# Edits to an antibody Fv against a Bacillus sigma factor

The target was a sigma-70 family RNA polymerase sigma factor from Bacillus, or possibly one domain of it.

Target sequence: LEQSAISIQQGDIELQNALIEQYKPFVAKTVSSVCNRYIDEKDDEFSIGLIAFNEAIEKYSAEKGNSLLAFAELIIKRKVIDYIRKEARNAPT

Starting Fv (heavy chain HC and light chain LC, each numbered sequentially): VH: EVQLQQSGTVLARPGASVKMSCEASGYTFTRYKMHWLKKRPGQGLEWIGTIFPYDGDTSYNQRFKGKAKLTAVTSTSTAYMELSSLTNEDSAVYYCTRFSYTIRTGKYDDYWGQGTTLTVSS VL: DIQMTQTTSSLSASLGDRVTISCRASQDLLYSLTWYQQKPDGTVKLLIYYADDLESGVPSRFSGSGSGTDYSLTISNLEQEDVANYFCQQNLFPPWTFGGGTKLEIK

Backbone model:
Amino acid sequence: LEQSAISIQQGDIELQNALIEQYKPFVAKTVSSVCNRYIDEKDDEFSIGLIAFNEAIEKYSAEKGNSLLAFAELIIKRKVIDYIRKEARNAPT
Amino acid sequence: EVQLQQSGTVLARPGASVKMSCEASGYTFTRYKMHWLKKRPGQGLEWIGTIFPYDGDTSYNQRFKGKAKLTAVTSTSTAYMELSSLTNEDSAVYYCTRFSYTIRTGKYDDYWGQGTTLTVSS
Amino acid sequence: DIQMTQTTSSLSASLGDRVTISCRASQDLLYSLTWYQQKPDGTVKLLIYYADDLESGVPSRFSGSGSGTDYSLTISNLEQEDVANYFCQQNLFPPWTFGGGTKLEIK
Repeated sequence: LEQSAISIQQGDIELQNALIEQYKPFVAKTVSSVCNRYIDEKDDEFSIGLIAFNEAIEKYSAEKGNSLLAFAELIIKRKVIDYIRKEARNAPT
Repeated sequence: EVQLQQSGTVLARPGASVKMSCEASGYTFTRYKMHWLKKRPGQGLEWIGTIFPYDGDTSYNQRFKGKAKLTAVTSTSTAYMELSSLTNEDSAVYYCTRFSYTIRTGKYDDYWGQGTTLTVSS
Repeated sequence: DIQMTQTTSSLSASLGDRVTISCRASQDLLYSLTWYQQKPDGTVKLLIYYADDLESGVPSRFSGSGSGTDYSLTISNLEQEDVANYFCQQNLFPPWTFGGGTKLEIK
């Protein structure tokens, strides 16, 4: 997985698309852990998580000593939480 | 209206097992995670575990693995927690809770059962 | 495990006062911090989610603030009904952990 991220960072777009598709269940599960409800591809939260997963692949560095999935989990959670807080400020009552 | 109705007070002896319930109404039971918490007098809350009734998936606090077992019956919209090998340390109030956020509604939902008191006495 | 600390276990204040209750985490929570109120009768009510967002139906005299590892709950213009135990919870990573609580009394 980590070697795949390195190849993607070097421009392997076909591998990037395959990896994102393969890991959609991981994204859904991670987003569900924040929202505490059923999440599938139709949910706005899933789309936010998927963008975050792609960002994690692009920014991953093995020098930081964590796995790609551990790094991705944090990035997904941060992005979803940030979005929820932004939306909460606009929600009355 | 969302309601979580918990089963009544339990008196138990050390070494026994008990099974308590949390009956959900007012929402689609299978689409939301259910959490279980323990509260002892004079102490803070502890998270016991979470069950997702959609697929029965569970996660547990390591401190409660082997002590607590979470199940759900979707036909009756009821979550259950079984506590085994009871000791005085298990005397507490136990809550089921449902927390969730939905971007489309912008709503953070927080619902608690009324609590089930368990007393373990020798 | 993320440890949550509320160093003040009890607090005594007068009606109309402004009080601040602190909560510290052993690591950055990314604002994933919830405040609860437990009344003397045992009922629990969520006050603040994600550090500073007020739950619907909670009076505006309650507010949350903080970031990183340090968070606070502020109650302005204290009322008799605010006599309760207040505790924080992190919900970033399991196990979900709670502060030990701060019991607020009116003198």

All structures and binding outcomes described here were predicted by computation, and none came from an assay.

(1) Relative to the starting design, the first baseline, LC D52E with LC F93L weakened the predicted association. LC Asp52 had formed a salt bridge with target Arg85, and LC Phe93 had rested against target Leu74 and Lys77. Neither replacement held a steady contact, although glutamate preserved the charge and leucine the hydrophobicity. LC Asp53 also left target Ala88, while HC Asp57 gained a salt bridge with target Lys29. Both edits were discarded.

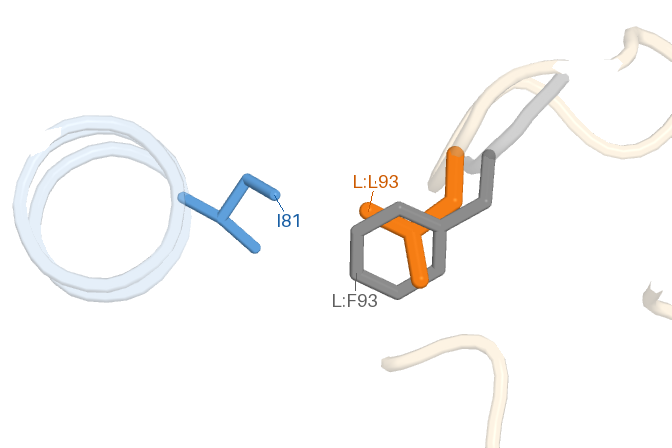
LC F93L near target Ile81, with the old binder laid onto the new pose (old side chain gray, new one orange, target residues blue). Throughout, dashed lines are the polar contacts of just the one model drawn; the text goes by what most predictions agree on, which may be fewer bonds.

(2) When HC T102S and HC I103L were applied, modelled binding strengthened. Both lay in CDR-H3. HC Ser102 still touched target Arg37 but lacked the threonine's hydrogen bond. HC Leu103 kept the backbone hydrogen bond to target Glu45 and the packing against Glu45 and Tyr83, and additionally reached Asp44, Ile84 and Glu87. Leucine branches farther from the backbone than isoleucine and may have fitted better between these helical residues, though neither edit was tested alone. This candidate became the baseline.

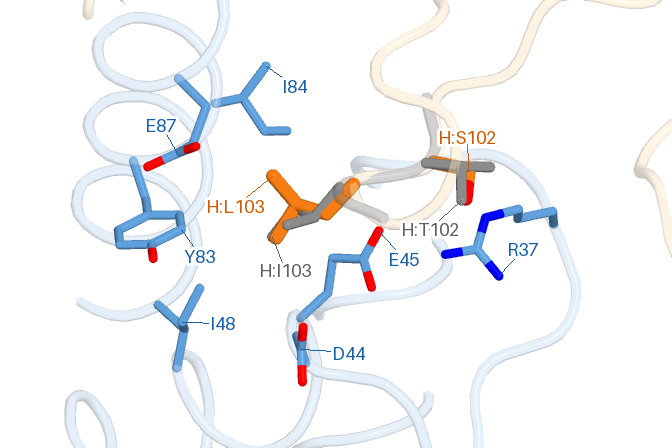
HC T102S and I103L with target Arg37, Asp44, Glu45, Tyr83, Ile84 and Glu87.

(3) HC F52W with LC L92R appeared to impair predicted binding severely. HC Phe52 had lain against target Tyr38, while LC Leu92 had met target Lys77 through packing and a backbone hydrogen bond. The candidate could not be placed reliably on the target. Extra bulk beside Tyr38 and a positive charge beside Lys77 were both plausible causes. The baseline was retained.

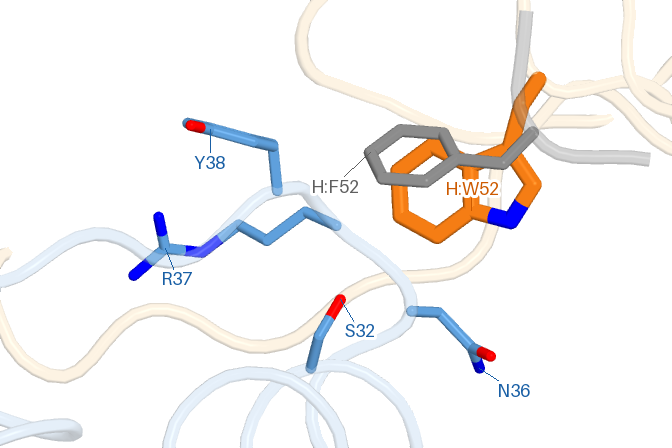
HC F52W with target Ser32, Asn36, Arg37 and Tyr38.

(4) Relative to the baseline, LC F93R weakened the computed association. The phenylalanine in CDR-L3 had covered target Glu73, Leu74 and Lys77. Arginine gave up that packing and brought a positive charge close to Lys77, suggesting a penalty from both repulsion and lost hydrophobic contact. The edit was dropped.

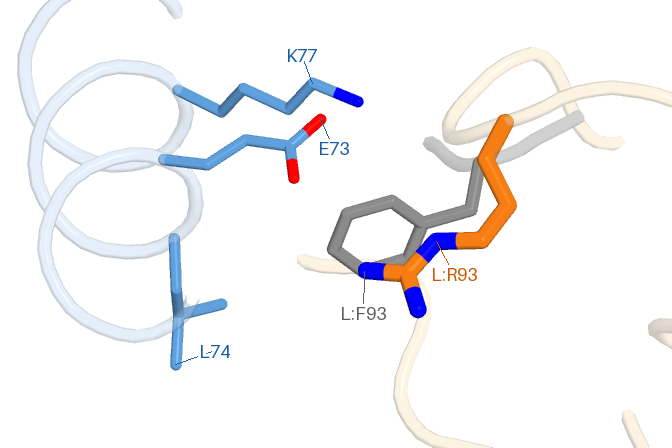
LC F93R with target Glu73, Leu74 and Lys77.

(5) When HC R31F and HC S100Q were applied, predicted binding weakened greatly. HC Phe31 preserved the main-chain hydrogen bond with target Tyr38 but lost the arginine's packing against it. HC Gln100 touched target Asn36, as the serine had. These modest differences did not explain so large a decline. Neither edit was kept.

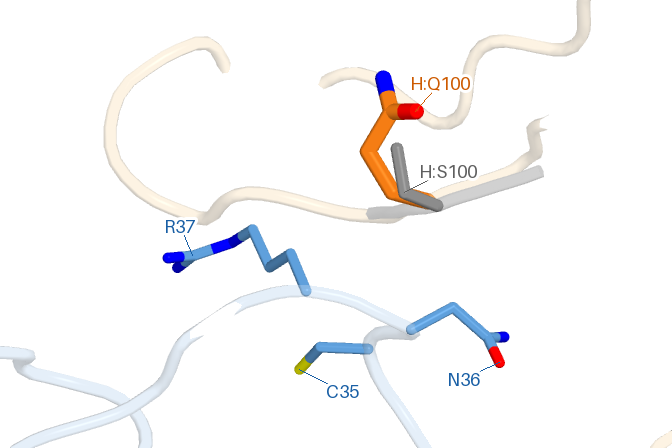
HC S100Q with target Cys35, Asn36 and Arg37.

(6) LC Y50W appeared to have no clear effect on modelled binding. Like the tyrosine, the tryptophan in CDR-L2 lay across target Ile81, Ile84 and Arg85, with a backbone hydrogen bond to Arg85, and it also reached Val34. This largely hydrophobic patch seemed to accept either aromatic ring without rewarding the larger one. LC Tyr50 stayed in the baseline.

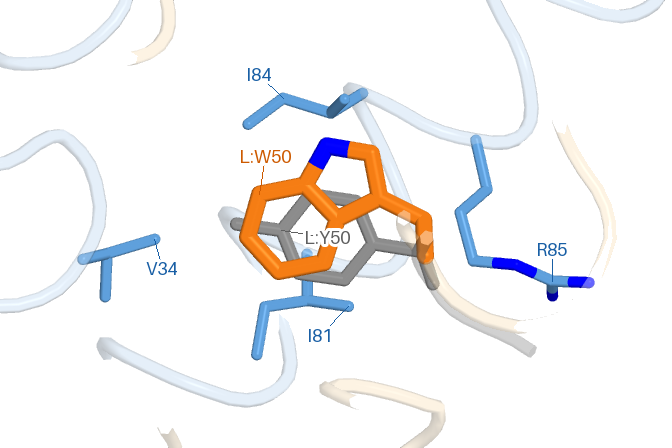
LC Y50W with target Val34, Ile81, Ile84 and Arg85.

(7) Relative to the baseline, HC R31F with HC Y101V left the predicted association about the same. HC Phe31 this time kept both the hydrogen bond and the packing with target Tyr38. HC Val101 reproduced the tyrosine's backbone hydrogen bonds to target Cys35 and Arg37 and its contact with Ile84, so the ring seemed dispensable. Tolerance of R31F here also cast suspicion on S100Q in candidate 5. The baseline was unchanged.

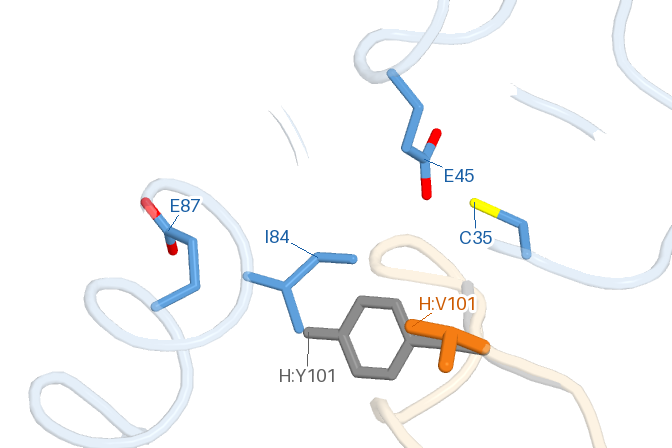
HC Y101V with target Cys35, Glu45, Ile84 and Glu87.

(8) When HC Y32P was applied, computed binding weakened. The tyrosine in CDR-H1 had lain against target Arg37, a favorable pairing of ring and cation, whereas proline only grazed Asn36 and Arg37. HC Arg31 lost its packing with target Tyr38 and came near the like charge of Arg37. New links from HC Lys33 to target Ser32 and from LC Asp52 to target Arg89 evidently did not compensate. The edit was rejected.

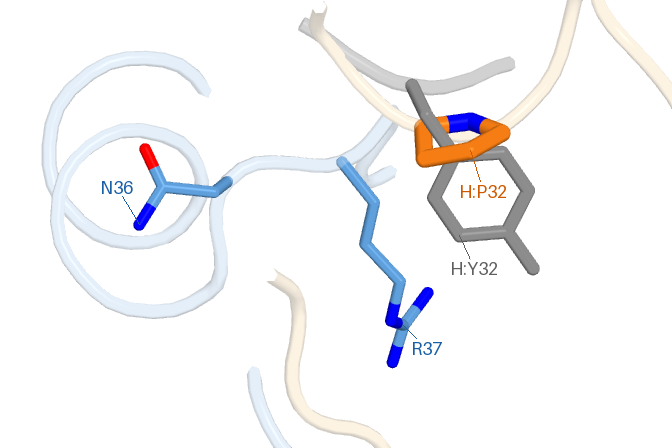
HC Y32P with target Asn36 and Arg37.

(9) HC Y32E with HC D57Y appeared to impair predicted binding substantially. Despite its complementary charge, HC Glu32 made only glancing contact with target Arg37 and Asn36. HC Tyr57, like the aspartate, scarcely reached target Lys29. HC Lys33 lost its main-chain hydrogen bond with target Asn36 and gained a hydrogen bond to Ser32, while HC Ser100 came against Arg37. Together with candidate 8, this suggested that the ring at HC 32 mattered, although D57Y may have contributed. Both edits were discarded.

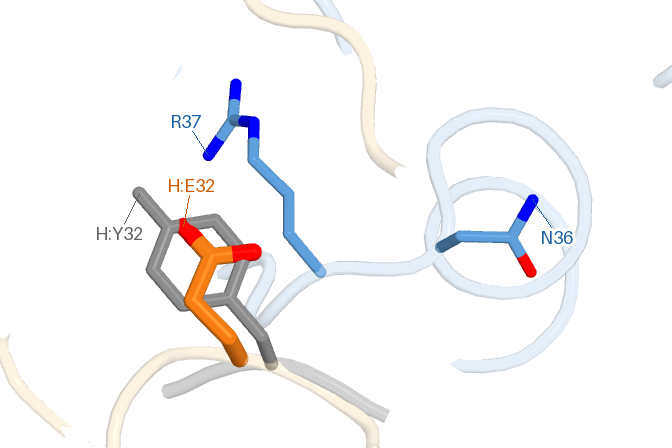
HC Y32E with target Asn36 and Arg37.

(10) Relative to the baseline, HC Y54F with LC D52Q weakened the modelled association. HC Phe54 remained against target Tyr38 without the tyrosine's hydroxyl. LC Gln52 touched and hydrogen-bonded to target Arg85, but as a neutral amide it could not keep the salt bridge. That loss was the more visible explanation, although the edits were not separated. The baseline stood.

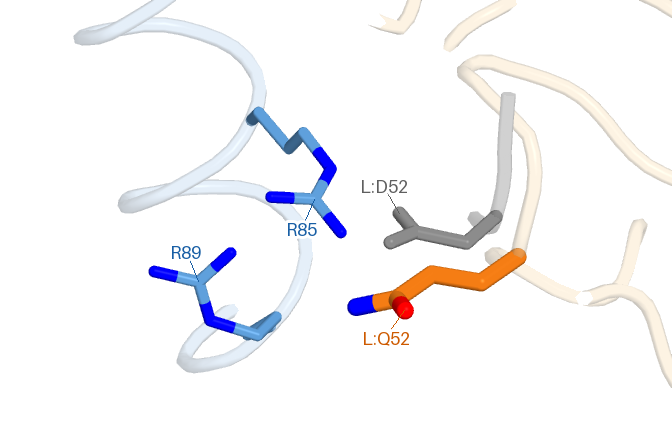
LC D52Q with target Arg85 and Arg89.

(11) When LC D52R was applied, predicted binding weakened. Reversing the charge removed the salt bridge with target Arg85, and the new arginine found no stable partner. LC Tyr50 also lost its packing against Arg85. Since glutamate had failed to hold the bridge in candidate 1, both the charge and the short reach of aspartate probably suited this site. The edit was not kept.

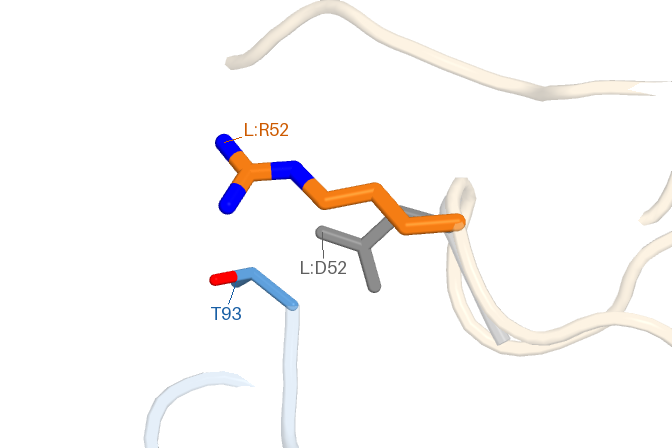
LC D52R near target Thr93, with the old binder laid onto the new pose.

(12) HC R31G with HC F52L appeared to improve computed binding. HC Gly31 gave up side-chain packing with target Tyr38 but kept the main-chain hydrogen bond, and HC Leu52 took over the phenylalanine's contact with Tyr38. Neither residue added a contact that would explain the gain. Removing a positive charge near target Arg37 or easing the fit around Tyr38 might have helped. Both edits entered the baseline.

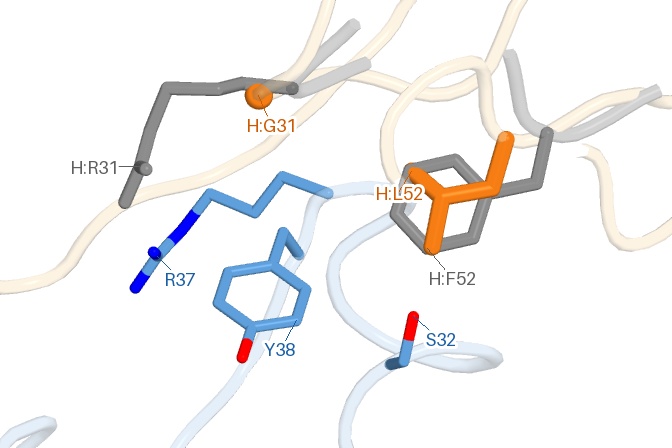
HC R31G and F52L with target Ser32, Arg37 and Tyr38.

(13) Relative to the new baseline, HC L52R with LC Y50L sharply weakened the predicted association. HC Leu52 had supported target Tyr38. LC Tyr50 had covered target Ile81, Ile84 and Arg85 and made hydrogen bonds involving the backbone with Val34 and Arg85. No dependable binding arrangement emerged, so either the charge introduced at a hydrophobic contact or the loss of the broad ring could have been responsible. Both edits were dropped.

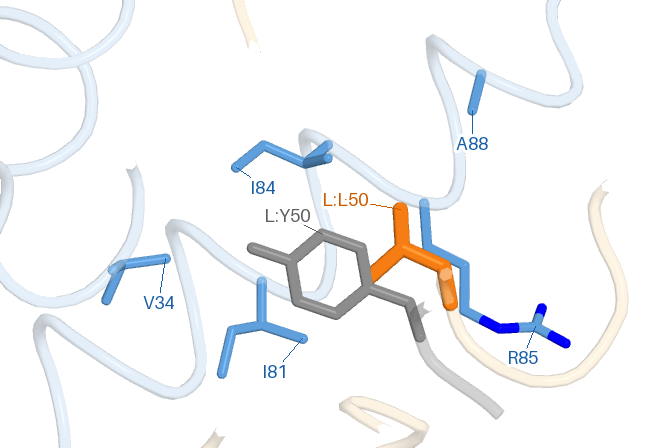
LC Y50L with target Val34, Ile81, Ile84, Arg85 and Ala88.

(14) When HC L52I and LC L92Y were applied, modelled binding weakened greatly. The leucines had contacted target Tyr38 and Lys77, respectively, and without them the Fv's placement became too uncertain to assign contacts. Isoleucine's branch near the backbone or tyrosine's bulk may have fitted poorly. As in candidate 3, these positions changed together, leaving the cause unresolved. The baseline was retained.

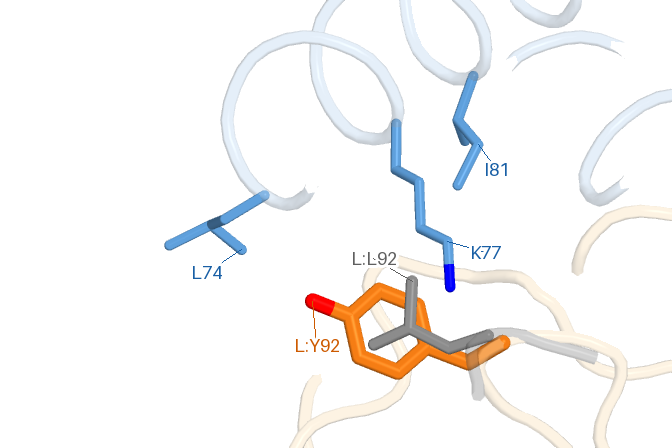
LC L92Y with target Leu74, Lys77 and Ile81.

(15) LC W96Q appeared to improve predicted binding. The tryptophan in CDR-L3 had only brushed target Ser33, and the glutamine only brushed target Asn36, so direct contacts did not account for the change. A smaller, polar residue may have sat more comfortably beside this polar stretch of the target. The edit was carried into the baseline.

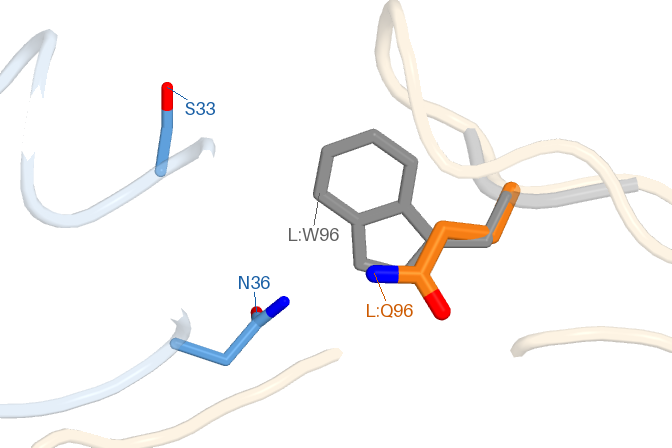
LC W96Q with target Ser33 and Asn36.

(16) Relative to that baseline, HC H35F with HC L103I greatly weakened the computed association. HC Phe35 could touch target Asn36 but could not replace the histidine's hydrogen bond. HC Ile103 kept its contacts with target Asp44, Glu45 and Tyr83 but lost Ile84 and Glu87. Nearby, HC Phe99 exchanged packing with Asn36 for a backbone hydrogen bond, and HC Tyr101 settled against target Cys35. The result agreed with a preference for leucine at HC 103, though the lost histidine bond could also have explained it. Neither edit was kept.

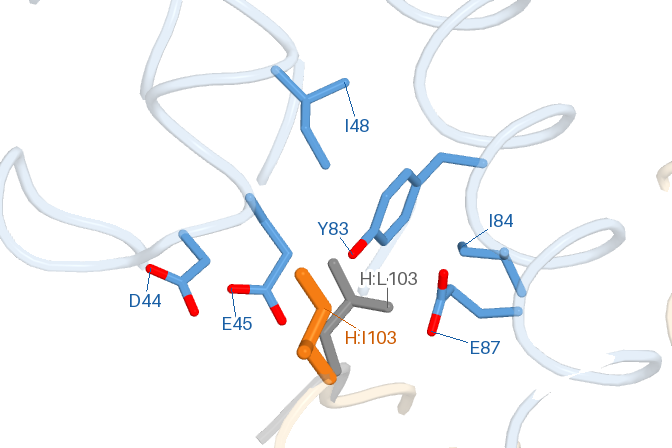
HC L103I with target Asp44, Glu45, Tyr83, Ile84 and Glu87.

(17) When LC L30N and LC L92A were applied, predicted binding weakened. LC Leu30 had rested on target Arg78, and LC Leu92 had packed and hydrogen-bonded with target Lys77, but both replacements made only marginal contact. LC Phe93 also lost target Glu73 and Lys77, and HC Leu103 lost target Ile84. The leucines had probably helped seat the Fv against the aliphatic stems of the basic side chains. The baseline was unchanged.

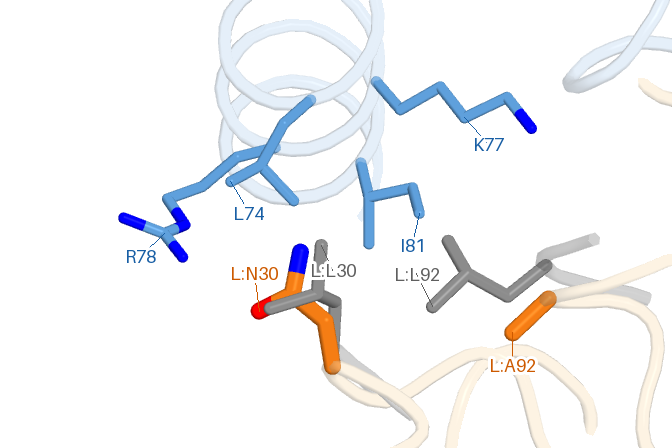
LC L30N and L92A with target Leu74, Lys77, Arg78 and Ile81.

(18) HC Y101V with LC Y31W appeared to have little effect on modelled binding. HC Val101 again kept the backbone hydrogen bonds to target Cys35 and Arg37 and the contact with Ile84, and added packing with Cys35. LC Trp31 lay against target Arg85, as the tyrosine had. Packing with Arg37 passed from HC Ser102 to HC Ser100, while HC Leu103 lost target Glu87 and LC Tyr50 lost its hydrogen bond to Arg85. The edits were not adopted.

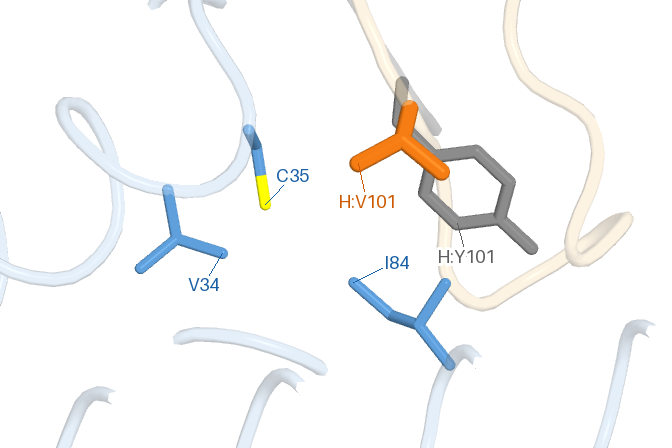
HC Y101V with target Val34, Cys35 and Ile84.

The best design was candidate 15, carrying HC R31G, F52L, T102S and I103L and LC W96Q. It was predicted to bind far better than the starting design, with moderate confidence in the modelled interface.

Final sequence: VH: EVQLQQSGTVLARPGASVKMSCEASGYTFTGYKMHWLKKRPGQGLEWIGTILPYDGDTSYNQRFKGKAKLTAVTSTSTAYMELSSLTNEDSAVYYCTRFSYSLRTGKYDDYWGQGTTLTVSS VL: DIQMTQTTSSLSASLGDRVTISCRASQDLLYSLTWYQQKPDGTVKLLIYYADDLESGVPSRFSGSGSGTDYSLTISNLEQEDVANYFCQQNLFPPQTFGGGTKLEIK

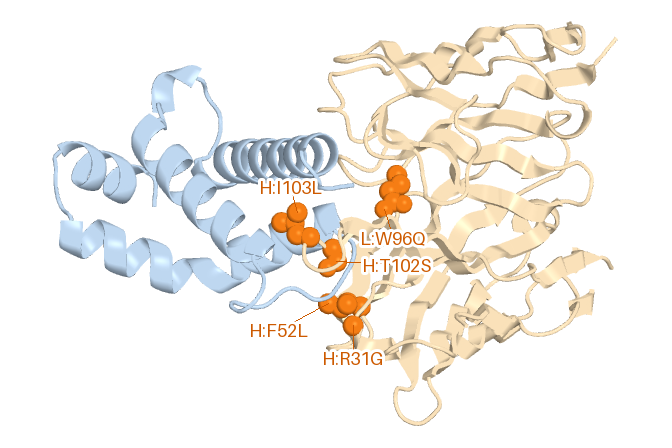
The final complex, with the target in pale blue, the binder in pale orange and side chains that differ from the start as orange spheres.

The predictions favored a heavy chain that held target Cys35 and the Asn36–Tyr38 loop through backbone hydrogen bonds from HC 31, 33 and 101. Side-chain identity seemed flexible at HC 31, where glycine sufficed, and at HC 101, where valine served as well as tyrosine. The best design also placed HC Tyr32 against target Arg37, HC Leu52 and Tyr54 against Tyr38, and HC Asp57 opposite Lys29. Beside target Asn36, the predictions favored hydrogen-bonding HC His35, small HC Ser100 and glutamine over tryptophan at LC 96.

On the target's helices, they favored HC Leu103 between Glu45, Tyr83 and Ile84, an aromatic residue at LC 50 over Ile81 and Ile84, and an aromatic LC 31 and LC Asp52 against Arg85. LC Leu30, Leu92 and Phe93 supplied hydrophobic packing around target Lys77 and Arg78. The predictions disfavored positive charge facing target Lys77 or Arg85, loss of the ring at HC 32, and replacement of the leucines at HC 52 and LC 92. Many of these preferences were inferred from paired edits, and only those at HC 32 and LC 50, 52, 93 and 96 had support from single edits.